# Mutating a nanobody against a Solitalea YjgF-family protein

The target is a putative translation initiation inhibitor of the YjgF family, from Solitalea.

Target sequence: MIPIYSSDVPTPGGHYNQGVAAHHFVFISGQLPTGAPVETPLEEQVKIALSRVLAIAEAGGSSKEKIVKTTVYIADVNDWPAVNAAYAAFFGPENKPARSIVPVPGLHYGYKVEIEAIAAI

Starting nanobody, numbered sequentially rather than by an antibody scheme: QVQLVESGGGMVQPGGSLRLSCAASGFTSSSDGFSWVRRAPGKGPEWVSTILGGIDFISYADSVKGRFTISRDNAKNTLYLQMNSLKPEDTALYYCATFVEKGGKLEKHWGQGTQVTVSS

This is the structural model for those sequences.
């Protein structure tokens, strides 16, 4: 398996790679919207997380249209409609990855959203 | 050590313009981002705009879209906020901020703020 790194995405802060390529796929580590304050509106946090997911996919030789699976962790289940709207705006009406939106008790540093993904090469 | 110093605030009439600056020093990663946050009298912090390093991402609060422009001069390590068509509701103390992840911790850095007052 091949480590994937984008200079456009923050260096990992722990025991993980930004992404790993194996068997025609890039497995993309969960992206938090770090760089912005936790008070940043939810829709902007989603945009940041997805933009970093995309940067890692591209560094691995993939593209937006080849992101095949996302898992969207949310700190509050009541955020589901707003997360869904921002997610849909990012991918557009024709590009629909497989998806789970998963409520969790809390996310690192108090952010509202974290997104991991799998992209095809 | 990260240090952020804002400047460029002042008094201006409605419809006027100001350009805020934030001189940054001591930061260790170009892939992190910078934000402008404002605090009006008696109110909590309101996010204004974010520019990320690395990815080509800029975003604005709805209340300032089309009037404010965030930018960054990497050669000078300086963040800017161009504020046009200013309104009385833009009156606030404006801070620049950065949030840097290092060693499993989120390092939060704020400047002292620069006052913007919009009144006739």
């Amino acid at each position: 398996m091949i480590p994937i790194y984008s200079s456009d995405v923050p260096t990992p802060g722990g025991h993980y790679n930004q992404g790993v390529a194996a068997h025609h796929f890039v497995f993309i580590s969960g992206q938090l919207p770090t760089g912005a304050p936790v008070e940043t509106p939810l829709e902007e946090q989603v945009k940041i997380a997805l933009s970093r997911v995309l940067a890692i996919a591209e560094a691995g030789g993939s593209s937006k249209e080849k992101i095949v699976k996302t898992t969207v962790y949310i700190a509050d289940v009541n955020d589901w409609p707003a997360v869904n709207a921002a997610y849909a705006a990012f991918f557009g009406p024709e590009n629909k990855p497989a998806r789970s939106i998963v409520p969790v008790p809390g996310l690192h540093y108090g952010y509202k959203v974290e997104i991991e993904a799998i992209a095809a090469i | 050590q990260v240090q952020l110093v804002e400047s460029g605030g002042g008094m201006v009439q409605p419809g006027g313009s100001l350009r805020l600056s934030c001189a940054a020093s001591g930061f260790t990663s170009s892939s992190d981002g910078f934000s402008w946050v404002r605090r009006a009298p008696g109110k909590g912090p309101e996010w204004v705009s974010t520019i990320l390093g690395g990815i080509d991402f800029i975003s604005y609060a709805d209340s300032v879209k089309g009037r404010f422009t965030i930018s960054r001069d990497n050669a000078k390590n300086t963040l800017y906020l161009q504020m046009n068509s200013l309104k009385p509701e833009d009156t606030a103390l404006y801070y620049c901020a950065t949030f840097v992840e290092k060693g499993g911790k989120l390092e939060k850095h704020w400047g002292q703020g620069t006052q913007v007052t919009v009144s006739s």

Every structure and effect on binding here comes from computation, not from measurement.

## Candidate 1: F99Q

F99Q leaves predicted affinity about the same. In the binder's CDR3, Phe99 lies against the target's Gly35, Ala36 and Pro37 and shares a backbone hydrogen bond with Gly35. Glutamine trades these contacts for hydrogen bonds to target Tyr111 and the Ala36 backbone. The polar gains may roughly offset the lost packing, and the starting design remains the incumbent.

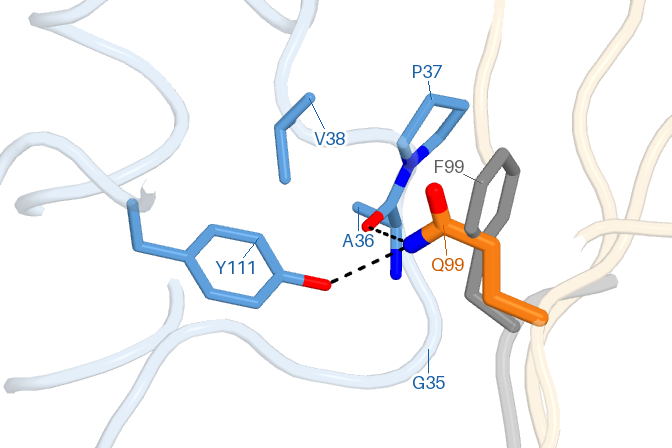
F99Q, with the old side chain in gray, the new one in orange, and target residues Gly35 to Val38 and Tyr111 in blue. Here and below, any dashes link polar atoms that lie close in one sampled model; the discussion ignores those that don't recur across predictions.

## Candidate 2: I55W

Predicted affinity decreases with I55W. Ile55, in CDR2, rests against target Asp8 and Ser51, with its backbone hydrogen-bonded to that of Asp8. Tryptophan holds no lasting contact with the target, suggesting that the indole is too large to settle where isoleucine fits. The mutation is dropped.

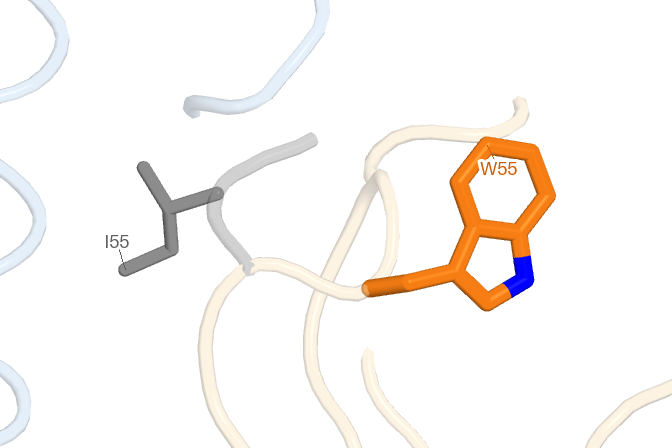
I55W, with the old binder overlaid on the new pose and no target residue near enough to draw.

## Candidate 3: G53N, G54H and E101W

Together, G53N, G54H and E101W cause a large decrease in predicted affinity. The CDR2 glycines only graze target Asp8, while Glu101 in CDR3 lies against target Tyr109 and hydrogen-bonds to it. The mutant cannot be placed reliably on the target, so its contacts are unknown. Lost glycine flexibility or a lost bond to Tyr109 could contribute, but no single mutation can be blamed. None is kept.

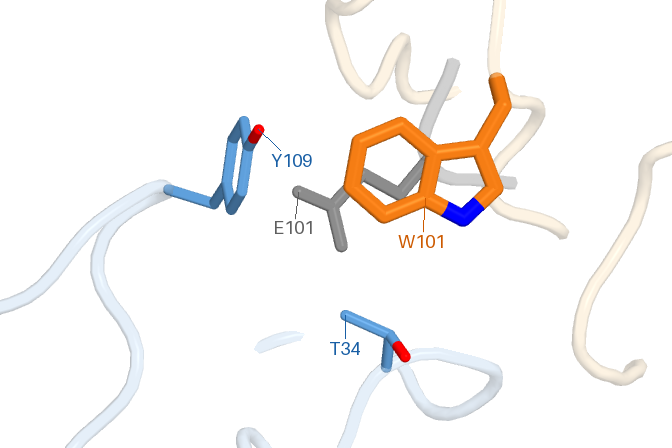
E101W beside target Thr34 and Tyr109.

## Candidate 4: F99Y

With F99Y, predicted affinity is essentially unchanged. Tyrosine retains the contact that binder Phe99 makes with target Pro37, but loses those with Gly35 and Ala36, including the backbone hydrogen bond. The contacts do not explain why this costs so little. Phe99 stays.

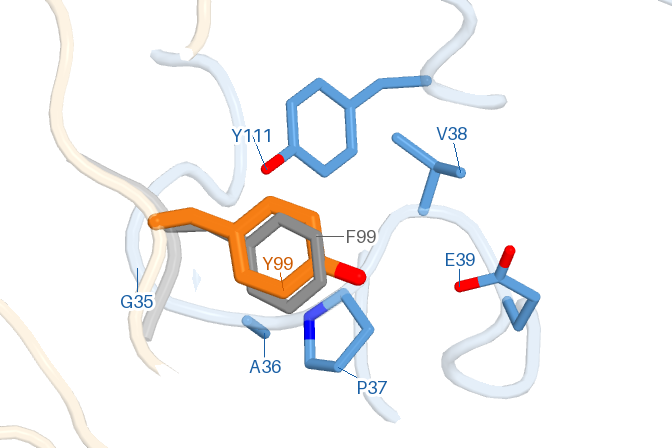
F99Y with target residues Gly35 to Glu39 and Tyr111.

## Candidate 5: S35D

S35D sharply decreases predicted affinity. The binder's Ser35, in CDR1, sits against target Pro37, and with aspartate there the model finds no dependable binding arrangement. A carboxylate is costly to strip of water, and the nearby target loop of glycine, alanine and proline has no positive side chain to compensate. That is a plausible reason for the loss, and serine is retained.

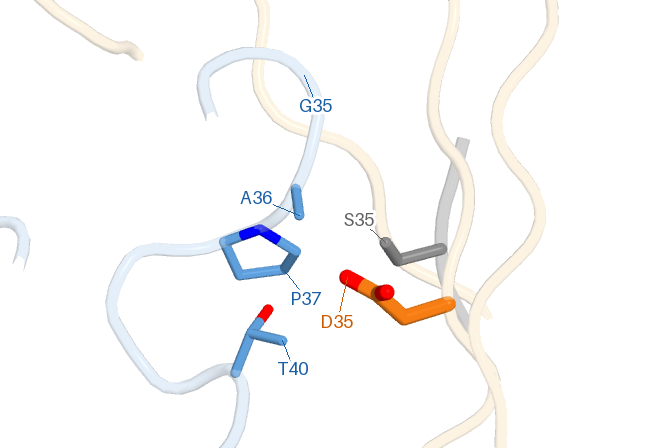
S35D near target Gly35, Ala36, Pro37 and Thr40.

## Candidate 6: G103Y

Predicted affinity holds steady after G103Y. Gly103 in CDR3 only brushes target Gly13, and tyrosine does no more. The ring appears to have room but no useful surface to cover, so the incumbent stands.

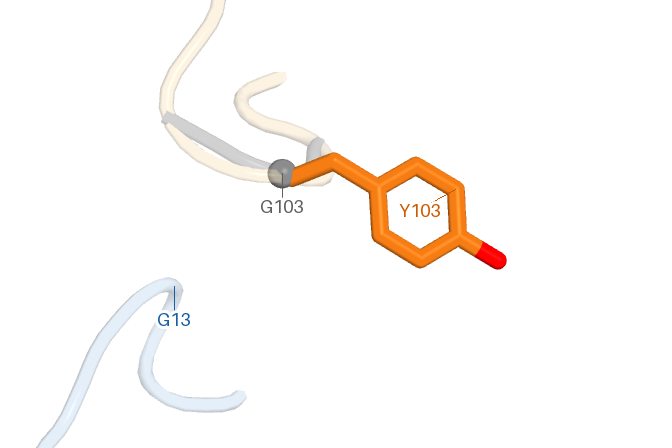
G103Y beside target Gly13.

## Candidate 7: S59H

The result of S59H is a decrease in predicted affinity. Ser59 in CDR2 touches and hydrogen-bonds to Glu44 on a target helix, and histidine does both as well. The difference appears elsewhere, as the binder's framework residue Trp47 loses contact with target Thr40. The larger side chain may preserve its own bond while shifting the neighboring packing. It is not carried forward.

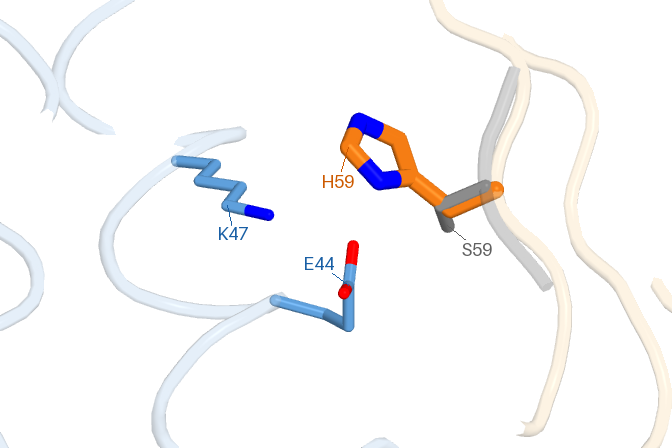
S59H with target Glu44 and Lys47.

## Candidate 8: S31W

S31W makes no appreciable difference to predicted affinity. Ser31 in CDR1 skims the target's Ser7 to Thr11 stretch and Arg52. Tryptophan makes firmer contact with target Pro10, but binder Phe99 loses its backbone hydrogen bond to target Gly35. Gain and loss may cancel, and Ser31 stays.

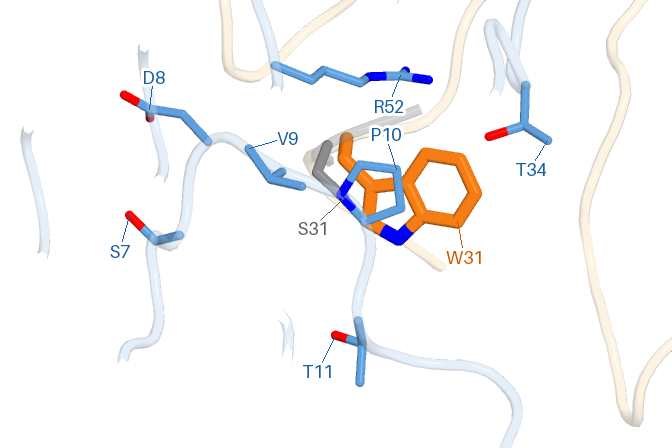
S31W among target residues Ser7 to Thr11, Thr34 and Arg52.

## Candidate 9: S31A, G33Q and F57M

Combining S31A, G33Q and F57M decreases predicted affinity greatly. In the incumbent, Ser31 makes only light contacts, Gly33 in CDR1 just reaches target Gly35, and Phe57 in CDR2 leans on the target's helical Lys47 and Ile48. The mutant has no trustworthy bound structure. Glutamine could crowd the target loop, or methionine could cover the helix less well than a ring, but these effects are not separated. The set is discarded.

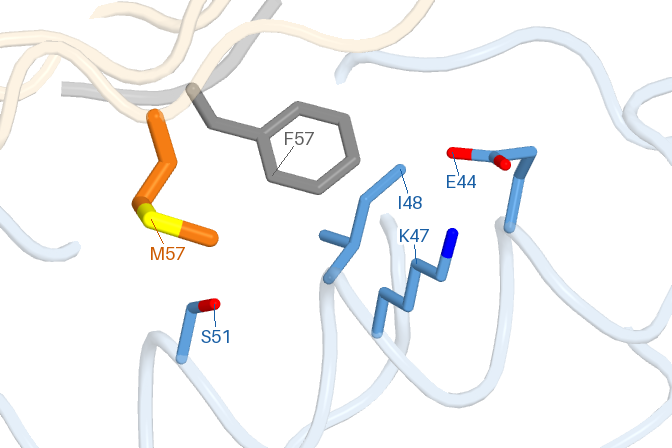
F57M with target Glu44, Lys47, Ile48 and Ser51.

## Candidate 10: S31V, I55L and K102I

S31V, I55L and K102I together leave predicted affinity roughly level. Binder Val31 gains packing against target Pro10. Leu55 keeps isoleucine's contacts with target Asp8 and Ser51 but lacks its backbone hydrogen bond, and CDR3 position 102 has no stable target partner as either lysine or isoleucine. As with S31W, reaching Pro10 comes with a loss elsewhere and no net benefit. The incumbent is unchanged.

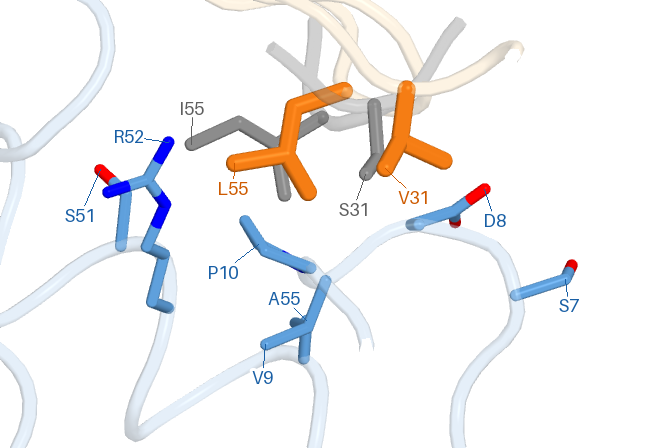
I55L and S31V with target residues including Asp8, Pro10, Ser51 and Arg52.

## Candidate 11: G53Y, I55R and E101N

With G53Y, I55R and E101N, predicted affinity decreases. Binder Tyr53 engages target Asp8 no more than glycine does. Arg55 touches Asp8 without forming a salt bridge and loses target Ser51. Asn101 gives up the hydrogen bond and packing with target Tyr109, leaving only a faint contact with Gly13, and binder Phe99 loses its backbone bond to target Gly35. Any of these losses could matter, and the mutations are all dropped.

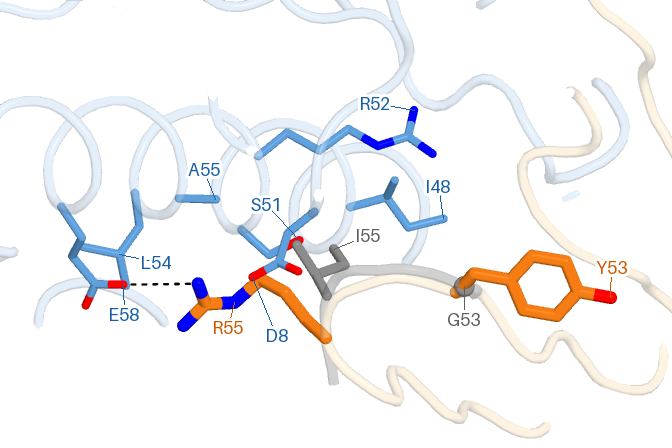
I55R and G53Y with target residues including Asp8, Ile48, Ser51 and Arg52.

## Candidate 12: G33Y

A large decrease in predicted affinity follows G33Y. Binder Gly33 lies just within reach of target Gly35, and the tyrosine variant yields no convincing complex. Glycine's sparse contacts may conceal a tight space with no room for a large side chain. Candidate 9, which includes G33Q, is consistent with that reading. Gly33 is kept.

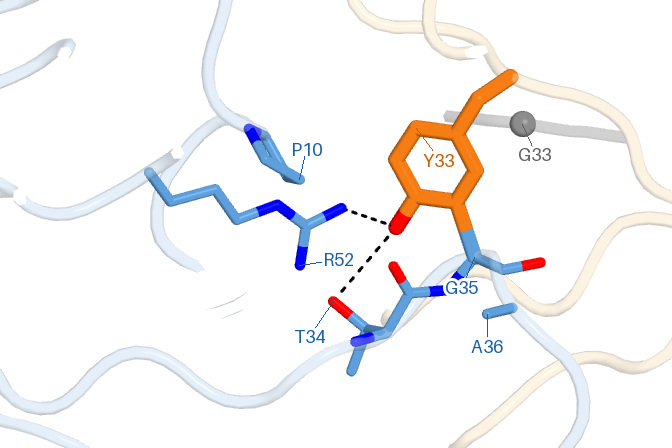
G33Y with target Pro10, Thr34, Gly35, Ala36 and Arg52.

## Candidate 13: G54V

G54V decreases predicted affinity. Valine turns a glancing contact with target Asp8 into real packing, and binder Phe57 gains target Ser51. Binder Ser35 exchanges its contact with target Pro37 for a hydrogen bond to the Gly35 backbone, while binder Ser59 loses packing against target Glu44. These mixed changes do not clearly explain the result, although a beta-branched residue might strain the CDR2 turn. Glycine stays.

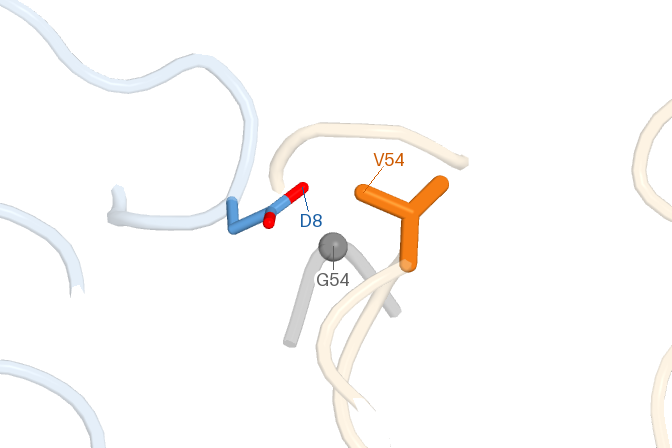
G54V beside target Asp8.

## Candidate 14: V100A

Predicted affinity increases with V100A. Neither valine nor alanine at this CDR3 position holds a contact with the target, so the effect is probably indirect. Binder Ser35 gains a hydrogen bond to the backbone of target Gly35 and gives up Pro37. Binder Ile55 reaches target Ala55, while binder Ser59 loses its hydrogen bond to target Glu44.

A smaller side chain may let the binding loops settle differently. The new Ser35 bond is no guarantee of a gain, since it also appears with G54V. The V100A design becomes the incumbent.

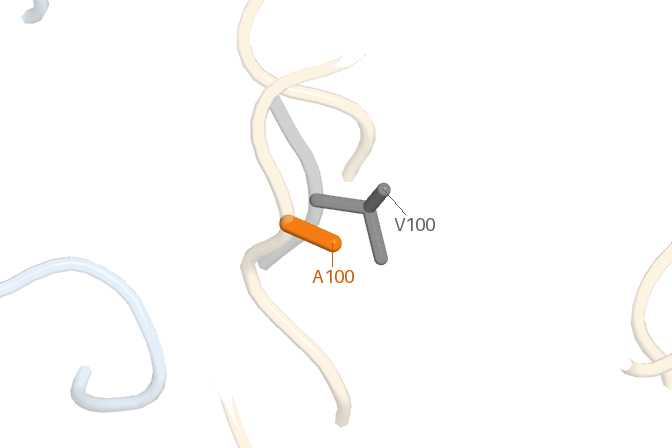
V100A, with no target residue close enough to be shown.

## Candidate 15: F34W, G53N and E101D

Adding F34W, G53N and E101D to the V100A incumbent increases predicted affinity again. In CDR1, Trp34 only grazes target Gly35, as phenylalanine does. Asn53 makes a light contact with target Asp8, where the incumbent's glycine has no steady one. Asp101 preserves the hydrogen bond and packing with target Tyr109, though it loses glutamate's contact with Gly13. Binder Leu52 picks up target Arg52, while binder Ile55 lets go of Arg52 and Ala55.

These modest shifts do not reveal which mutation helps. G53N also occurs in candidate 3, with the opposite outcome, so its own contribution is unresolved. All three mutations are carried forward.

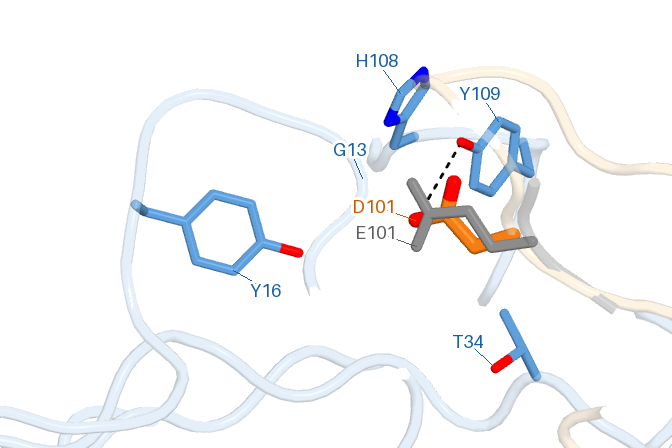
E101D with target Gly13, Tyr16, Thr34, His108 and Tyr109.

## The resulting design

The best design carries F34W, G53N, V100A and E101D. Its predicted affinity shows a large increase over the start, and its interface is modelled with confidence.

Final sequence: QVQLVESGGGMVQPGGSLRLSCAASGFTSSSDGWSWVRRAPGKGPEWVSTILNGIDFISYADSVKGRFTISRDNAKNTLYLQMNSLKPEDTALYYCATFADKGGKLEKHWGQGTQVTVSS

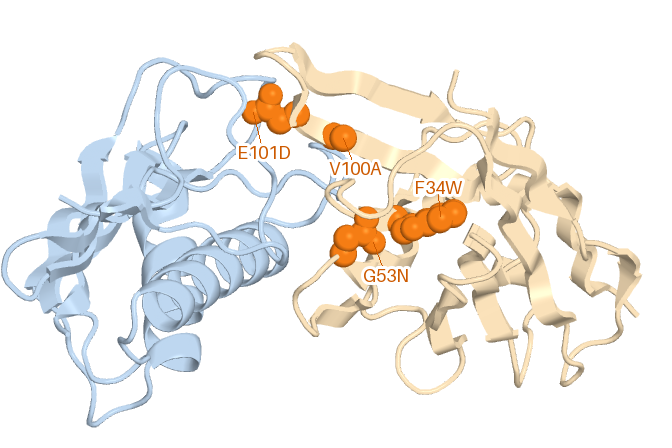
The whole final complex, with the target in pale blue, the binder in pale orange, and side chains that differ from the start as orange spheres.

## What this target wants from a binder

The predictions favor a close fit around the target loop from Thr34 to Pro41. The binder's aromatic Trp47 and Phe99 cover target Pro37, binder Thr50 meets Ala36, and binder Ser35 and Phe99 hydrogen-bond to the Gly35 backbone. Position 99 also accepts glutamine or tyrosine, without gain. Nearby, binder Asp32 touches target Pro10 and hydrogen-bonds to Thr34 and Arg52.

The target helix is met by hydrophobic CDR2 side chains: Leu52 against Ile48 and Arg52, Phe57 against Lys47 and Ile48, and a medium-sized aliphatic residue at 55 against Ser51 and the nearby loop residue Asp8. At target Tyr109, the favored designs have an acidic hydrogen-bonding residue at binder position 101, backbone bonds from Gly104 and Lys105, and hydrophobic packing from Leu106.

On the binder, the predictions argue against bulk at 33, aspartate at 35, valine at 54, tryptophan at 55 and histidine at 59, while large aromatics at 31 or 103 bring no net benefit. They favor keeping Gly33, Ser35 and Gly54 small, placing alanine at 100, and adding Trp34, Asn53 and Asp101 as a set.